A nanobody against the putative peroxiredoxin Bcp

Our starting design is a nanobody that sits across a helix of the putative peroxiredoxin Bcp, reaching onto the loops and strands beside it. All the structures and binding outcomes we look at are computational estimates, and none has been measured.

Here is the target: MLKINDKAPEFCLANQDDIEICLRDLKGKWIVLYFYPKDNTPGCTTEACEFTEAAPDFSELDAIILGVSADSTKKHRNFIEKKELGITLLSDEETTMMQEYGVWQKKKNFGKEYMGIVRTTFIIDPHGVIKAVFEKVKVKDHVAKVKVELQELQKL

And here is the starting nanobody: QVQLQESGGGLVQAGGSLRLSCAASGSISRIYNMGWYRQAPGKLRELVAAILAGGLTLYADSVKGRFTISRDNAKNTVYLQMNSLKAEDTAVYYCNAQGWSDGKARKYWGQGTQVTVSS

Predicted structure:
Amino acid sequence: MLKINDKAPEFCLANQDDIEICLRDLKGKWIVLYFYPKDNTPGCTTEACEFTEAAPDFSELDAIILGVSADSTKKHRNFIEKKELGITLLSDEETTMMQEYGVWQKKKNFGKEYMGIVRTTFIIDPHGVIKAVFEKVKVKDHVAKVKVELQELQKL
Amino acid sequence: QVQLQESGGGLVQAGGSLRLSCAASGSISRIYNMGWYRQAPGKLRELVAAILAGGLTLYADSVKGRFTISRDNAKNTVYLQMNSLKAEDTAVYYCNAQGWSDGKARKYWGQGTQVTVSS
């Protein structure tokens, strides 16, 4: 898992519209980067909807919201349409970005081990430096906490 | 309710330029994404350019380097400057906005403006 003051690893991934977004093109912007397990599941839907609800607030803070999962760009389009989402979702089907960010980890379900995404949110500053890490996120109140943390970071 | 009013479409020679405008009015305080889509006859509607929450600009590969999207926040107006126009840019161009209203995300569409590029 990456730590506060680490450089955010570079990424270039397609969004739901098959448009490639690279970290290098986002320099000068605050970024809220969240990783979630899978499209169209209850917790992931709640998280995406809450980020969508807060999108105007993050826009006023000059912050970009990016969600990342291993789902395809087509699955992201379907998720956005079905749940009426207003945020950008990136497709990391090969899990390369997830591994570089340290969120692709061994997990247990009913005693069985498997590899999967740990629900994690990073705040990245305009210089590409990680300034906050929310590990093993519980979705309740998470988006509100991210917003408060971003506001505090911007005062420094 | 949000209303989107488009202007600036028309007929132009290949290599020429047009500037589209889209003004948002009504209950606009919670709009966080604005952009342009286009649809040519027999094709699906496709994203051309967008300005997303936080100021992220996106461009379709087919228009990158030729089109520029910009936003006047004071007027809640988005512009699409289209340079070096090609015949394949001929389409109806639609303004789009996304906002949060009444407990859900809402998408708003303009009626579209025709852009025709003659050779």

We number straight along each chain, without an antibody numbering scheme. In the binder's CDR1, Arg30 rests on target Pro56 and forms a salt bridge with Asp57. Binder Tyr32 lies against target Ala55, Pro56 and Gly86, and its neighbour Asn33 hydrogen-bonds to the Gly86 backbone.

In CDR2, the backbone of Gly54 bonds to target Lys29 and Ser59, while binder Leu56 and Leu58 cover target Ile64, Ile19 and Ile21. Framework Leu47 meets target Asp17 and Ile19, and CDR3 puts Trp100 against target Thr52 and Glu53. Each mutant carries swaps in the nanobody and is compared with the best design so far, which we call the baseline.

We begin with Tyr32Thr/Leu52Ile/Gly54Tyr, and predicted target engagement falls far below the baseline. No reliable pose emerges, so we can only reason from the old contacts. Threonine is too short to replace the ring at binder position 32, and tyrosine adds bulk where Gly54 comes close to the target. Either could be responsible, while Leu52 only grazed target Thr88.

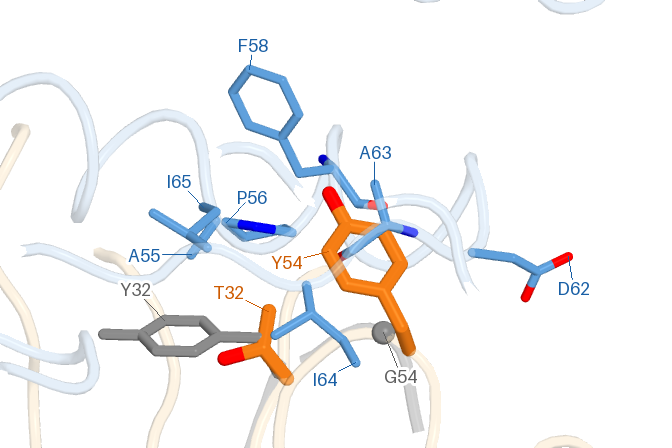
Gly54Tyr and Tyr32Thr are laid onto the baseline pose near target Ala55, Pro56 and Ile64, with old side chains gray, new ones orange and target residues blue. Only one of the repeated predictions is pictured each time, with dashes for its possible hydrogen bonds; only those that persist from model to model count as bonds in the text.

Gly54Arg/Gln98Leu is predicted to be strongly affinity-reducing. Again the nanobody finds no convincing placement. Binder Gln98 only brushed target Leu85 and Gly86, whereas Gly54 made backbone bonds. A long, positive arginine may be awkward beside target Lys29, though we cannot separate the swaps.

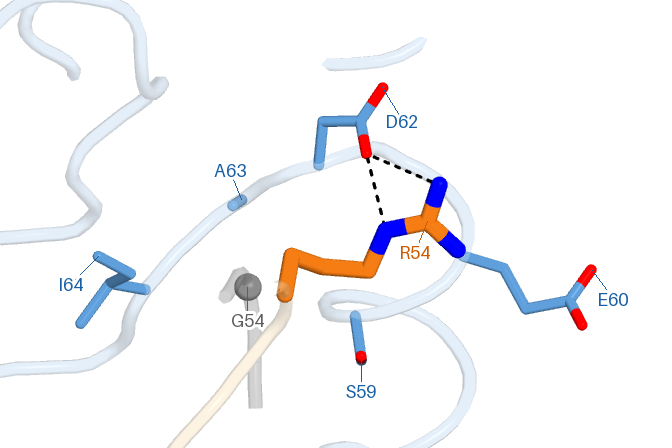
Gly54Arg is shown with target Ser59, Glu60, Asp62, Ala63 and Ile64.

Arg30Leu/Asn33Ser/Gln98Tyr is, by prediction, a probable impairment, and a large one. We have no trustworthy pose to inspect. Leucine cannot keep the salt bridge to target Asp57, and serine may not reach the target's Gly86 backbone, so CDR1 plausibly loses two polar attachments at once.

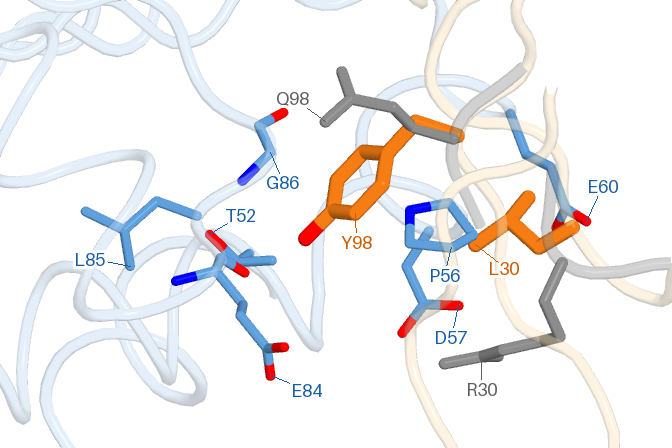
Gln98Tyr and Arg30Leu are laid onto the baseline pose near target Pro56, Asp57, Leu85 and Gly86.

Gly55Asn/Lys107Arg improves predicted binding. In CDR3, Lys107 had no steady contact, but arginine hydrogen-bonds to the backbone of target Leu85. Its long reach and several donors suit an exposed loop carbonyl. Binder Asn55 makes a backbone bond to target Lys29, which glycine only grazed.

Nearby, binder Ala105 settles against target Thr52 and Glu53 and bonds to the latter through its backbone, while Trp100 leaves Thr52. We cannot yet divide the credit, and both swaps go into the new baseline.

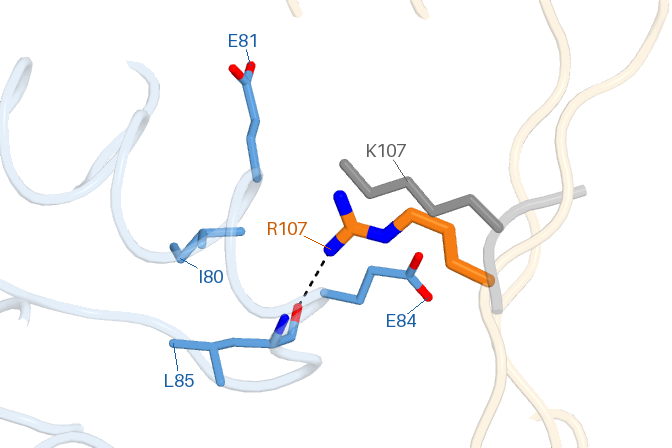
Lys107Arg is shown with target Ile80, Glu81, Glu84 and Leu85.

With Ala53Asn/Gly54Glu, modelled engagement is comparable to the baseline. Binder Ala53 lay against target Ser59, and asparagine adds Lys29, Ile64 and a bond to the Ala63 backbone. But Glu54 makes no steady contact, so the glycine's backbone bonds go, and binder Tyr32 and Asn33 let go of target Gly86. Gains and losses seem to cancel, and we keep the baseline.

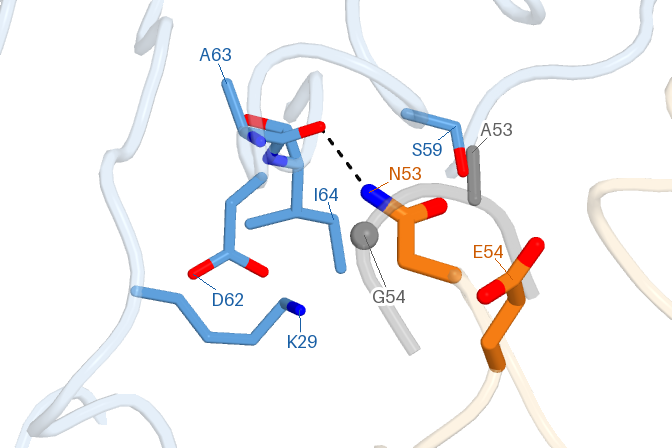
Ala53Asn and Gly54Glu are shown with target Lys29, Ser59, Ala63 and Ile64.

For Ser101Arg/Ala105Tyr, the prediction is a sharp drop in affinity. Binder position 101 has no steady contact before or after. Tyr105 keeps target Thr52 and reaches Leu85 and Gly86, but gives up both the packing and the backbone bond that alanine had with Glu53. Perhaps the ring holds CDR3 away from the helix, although the arginine may contribute too.

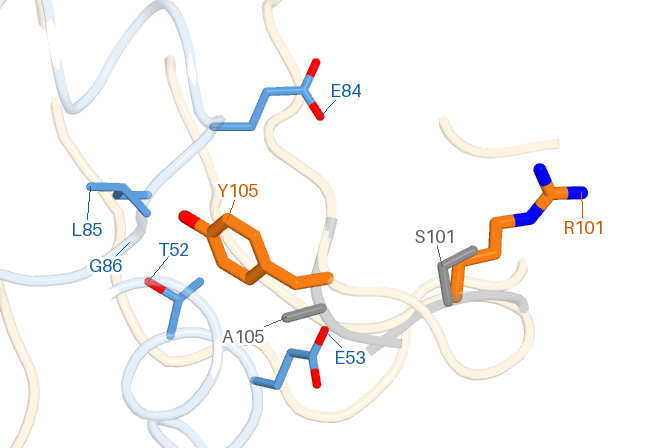
Ala105Tyr and Ser101Arg are shown with target Thr52, Glu53, Leu85 and Gly86.

Arg30Lys/Arg107Ser comes out of the calculation as a probable and severe impairment. In the baseline, binder Arg30 bridges both Asp57 and Glu60 on the target. Lysine keeps Pro56 and Asp57 but loses Glu60, as we might expect from its smaller charged tip. Ser107 loses the bond to target Leu85, and binder Ala105 comes off the helix. Both arginines may matter.

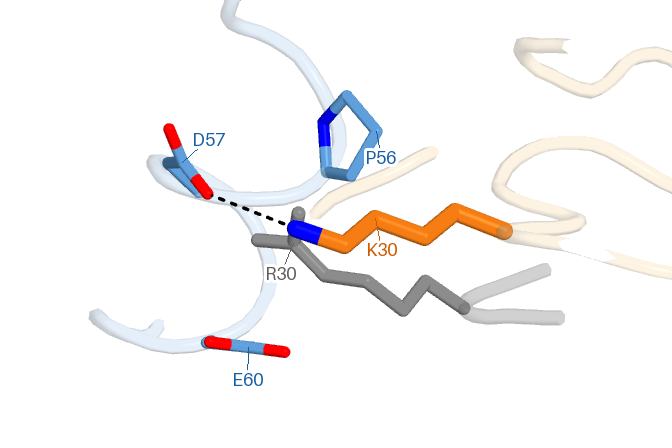
Arg30Lys is shown with target Pro56, Asp57 and Glu60.

Leu52Ile/Asn55Gly/Gln98Asn strengthens predicted binding. The swapped residues hardly explain it. Binder Ile52 grazes target Thr88 as leucine did, the restored Gly55 drops the bond to target Lys29, and Asn98 loses a bond that glutamine was by now making to the target's Leu85 backbone.

The gains lie elsewhere. Framework Tyr37 now touches and hydrogen-bonds to target Asp17, and the backbone of binder Arg107 bonds to target Glu84, though Ala105 loses its bond to Glu53. The nanobody may simply seat a little differently. This becomes the baseline, and since Asn55 is gone, Arg107 looks the likelier source of the earlier gain.

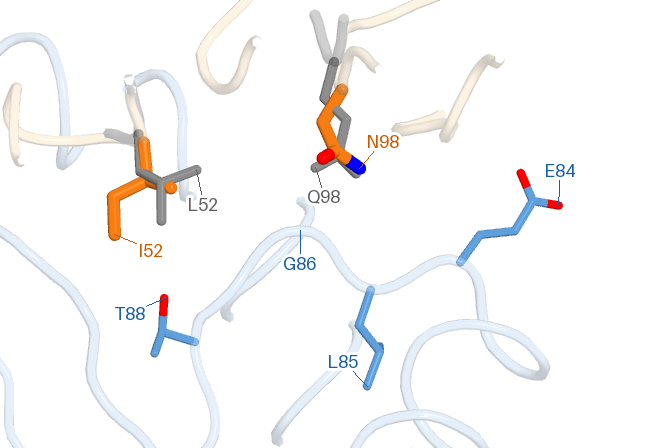
Gln98Asn and Leu52Ile are shown with target Glu84, Leu85, Gly86 and Thr88.

Arg30Ile/Gly54Leu leaves predicted engagement greatly reduced. Isoleucine loses both salt bridges and only brushes target Pro56. Leucine trades the glycine's backbone bonds for packing on target Lys29, Ser59, Asp62, Ala63 and Ile64. The pose shifts, taking binder Tyr32 off target Ala55 and Pro56 and breaking the Asn33 bond. The added packing apparently cannot make up for a displaced CDR1.

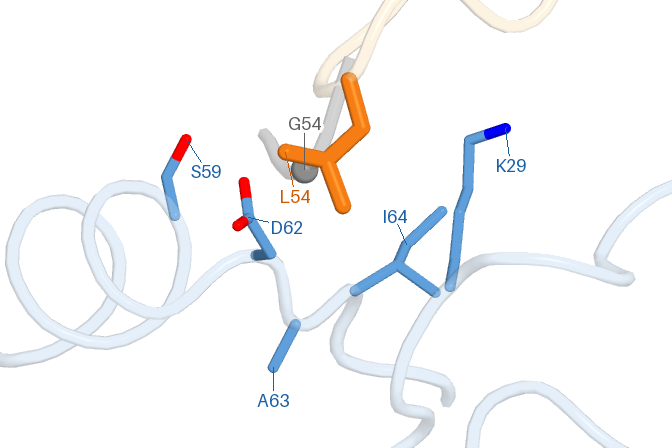
Gly54Leu is shown with target Lys29, Ser59, Asp62, Ala63 and Ile64.

Tyr32Arg/Ala53Ser is computed to be heavily affinity-reducing, and no dependable pose is found. Binder Ala53 made only glancing contacts in this baseline, so suspicion falls on the tyrosine. A flexible, charged arginine is probably a poor substitute for a flat ring on the nonpolar surface of target Ala55 and Pro56.

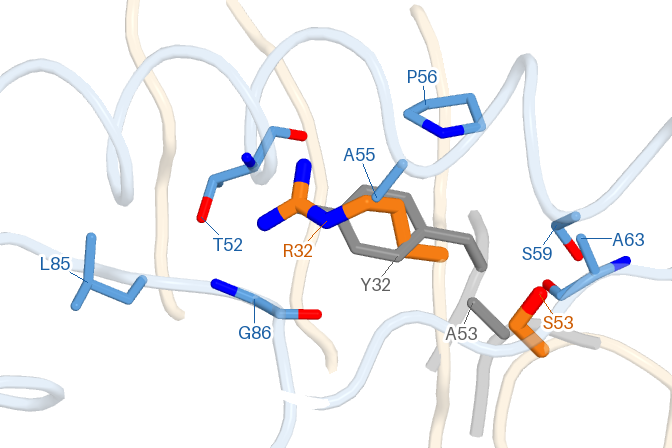
Tyr32Arg and Ala53Ser are laid onto the baseline pose near target Ala55, Pro56, Ser59 and Gly86.

Tyr59Leu/Asn98Phe/Ala105Thr is a probable wash in the prediction. Binder position 59 just grazes target Ile19 either way. Phe98 lies against target Glu84, Leu85 and Gly86, where asparagine hardly reached, and Thr105 keeps alanine's packing while regaining the backbone bond to target Glu53. But binder Tyr37 loses target Asp17, which may offset those gains. The baseline stands.

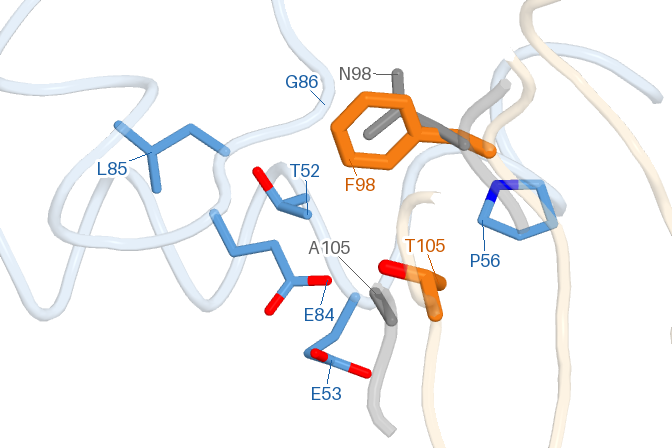
Ala105Thr and Asn98Phe are shown with target Thr52, Glu53, Glu84, Leu85 and Gly86.

Gly55Gln/Trp100Ser has essentially no effect on predicted binding. Gln55 leans on target Lys29 more than glycine did, while Ser100 gives up the tryptophan's contact with target Glu53. Binder Gly54 loses its backbone bonds, and Tyr32 takes over from Asn33 in bonding to target Gly86. The large tryptophan seems dispensable, but neither swap is carried forward.

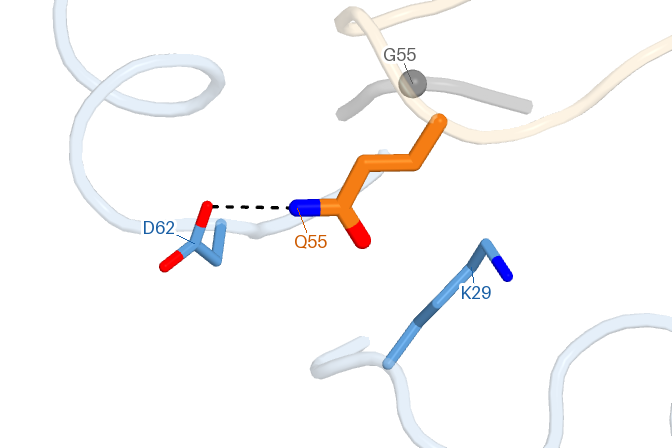
Gly55Gln is shown with target Lys29 and Asp62.

Under Arg30Phe/Leu56Tyr, modelled engagement is much reduced. Phenylalanine covers target Pro56 and Ser59 but cannot pair with Asp57 or Glu60. Binder Tyr56 keeps the leucine's contacts with target Leu26 and Ile64 and adds Asp25. With that packing preserved, the missing salt bridges are the more obvious explanation, though the tyrosine may share the blame.

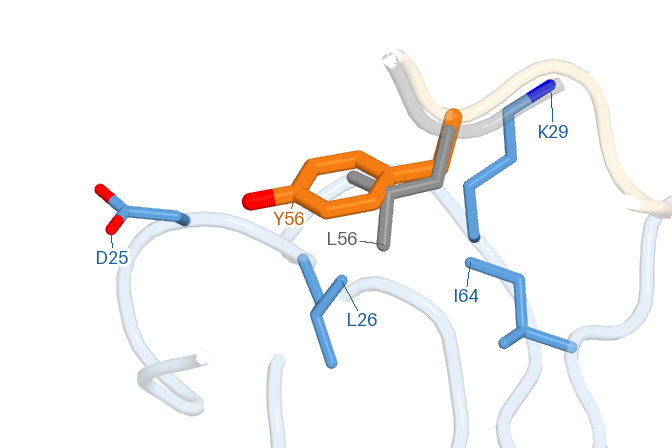
Leu56Tyr is shown with target Asp25, Leu26, Lys29 and Ile64.

Tyr32Gln/Asn33Thr/Leu56Tyr is expected to cost a great deal of affinity. The nanobody adopts a different pose. Its Gln32 bonds to the backbone of target Leu85, Thr33 moves from Gly86 to Asp17, and Tyr56 leaves Leu26, keeping Ile64 and bonding to the Ala63 backbone. These new bonds apparently do not replace the original seating of CDR1.

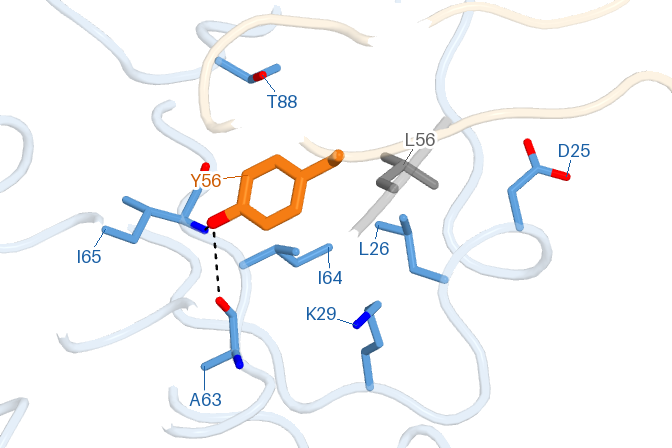
Leu56Tyr is shown with target Asp25, Leu26, Ala63 and Ile64.

Leu56Lys/Trp100Met is, as modelled, a probable wash. Lysine loses target Ile64, but its chain still lies on Leu26 and its tip bonds to the Asp25 backbone. Methionine sits on target Pro56 instead of Glu53. Binder Arg107 gains a salt bridge to target Glu81 and Asn98 a bond to Leu85, while binder Leu58 leaves Ile19. The trade looks even, and the baseline stays.

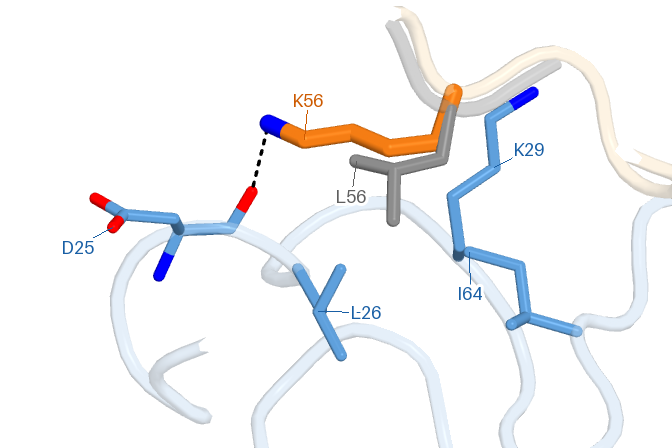
Leu56Lys is shown with target Asp25, Leu26, Lys29 and Ile64.

The best design overall is therefore the starting nanobody with Leu52Ile/Gln98Asn/Lys107Arg. Its predicted binding is far better than at the start, and its interface is modelled with confidence.

Here is its sequence: QVQLQESGGGLVQAGGSLRLSCAASGSISRIYNMGWYRQAPGKLRELVAAIIAGGLTLYADSVKGRFTISRDNAKNTVYLQMNSLKAEDTAVYYCNANGWSDGKARRYWGQGTQVTVSS

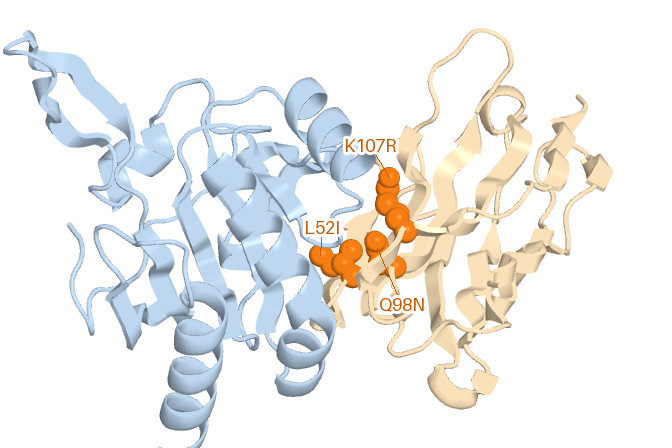
The whole final complex is shown with the target pale blue, the binder pale orange and the side chains that differ from the start as orange spheres.

So what does this target want? Remembering that no swap was tried alone, the predictions favor arginine at binder position 30, spanning target Asp57 and Glu60, and tyrosine at 32, lying over Ala55, Pro56 and Gly86. Every mutant that replaced either fared far worse. They also favor keeping Asn33 beside target Gly86, and glycine at 54, whose backbone meets target Lys29 and Ser59.

In CDR3, the predictions favor a compact residue at 105 against target Thr52 and Glu53, and arginine at 107 by the Glu84 loop, where binder Arg106 also forms a salt bridge. Binder leucines 47, 56 and 58 cover the target's Ile19, Ile21, Leu26 and Ile64, with Tyr37 bonding to Asp17. Ile52 and Asn98 belong to the best design without a clear contact role, and positions 55 and 100 appear tolerant.

The swaps to be wary of are tyrosine, arginine or leucine at 54, where glutamate was tolerated alongside Asn53, and tyrosine at 56 or 105. Above all, the predictions argue against buying extra packing at the price of the CDR1 salt bridges or the seating of Tyr32.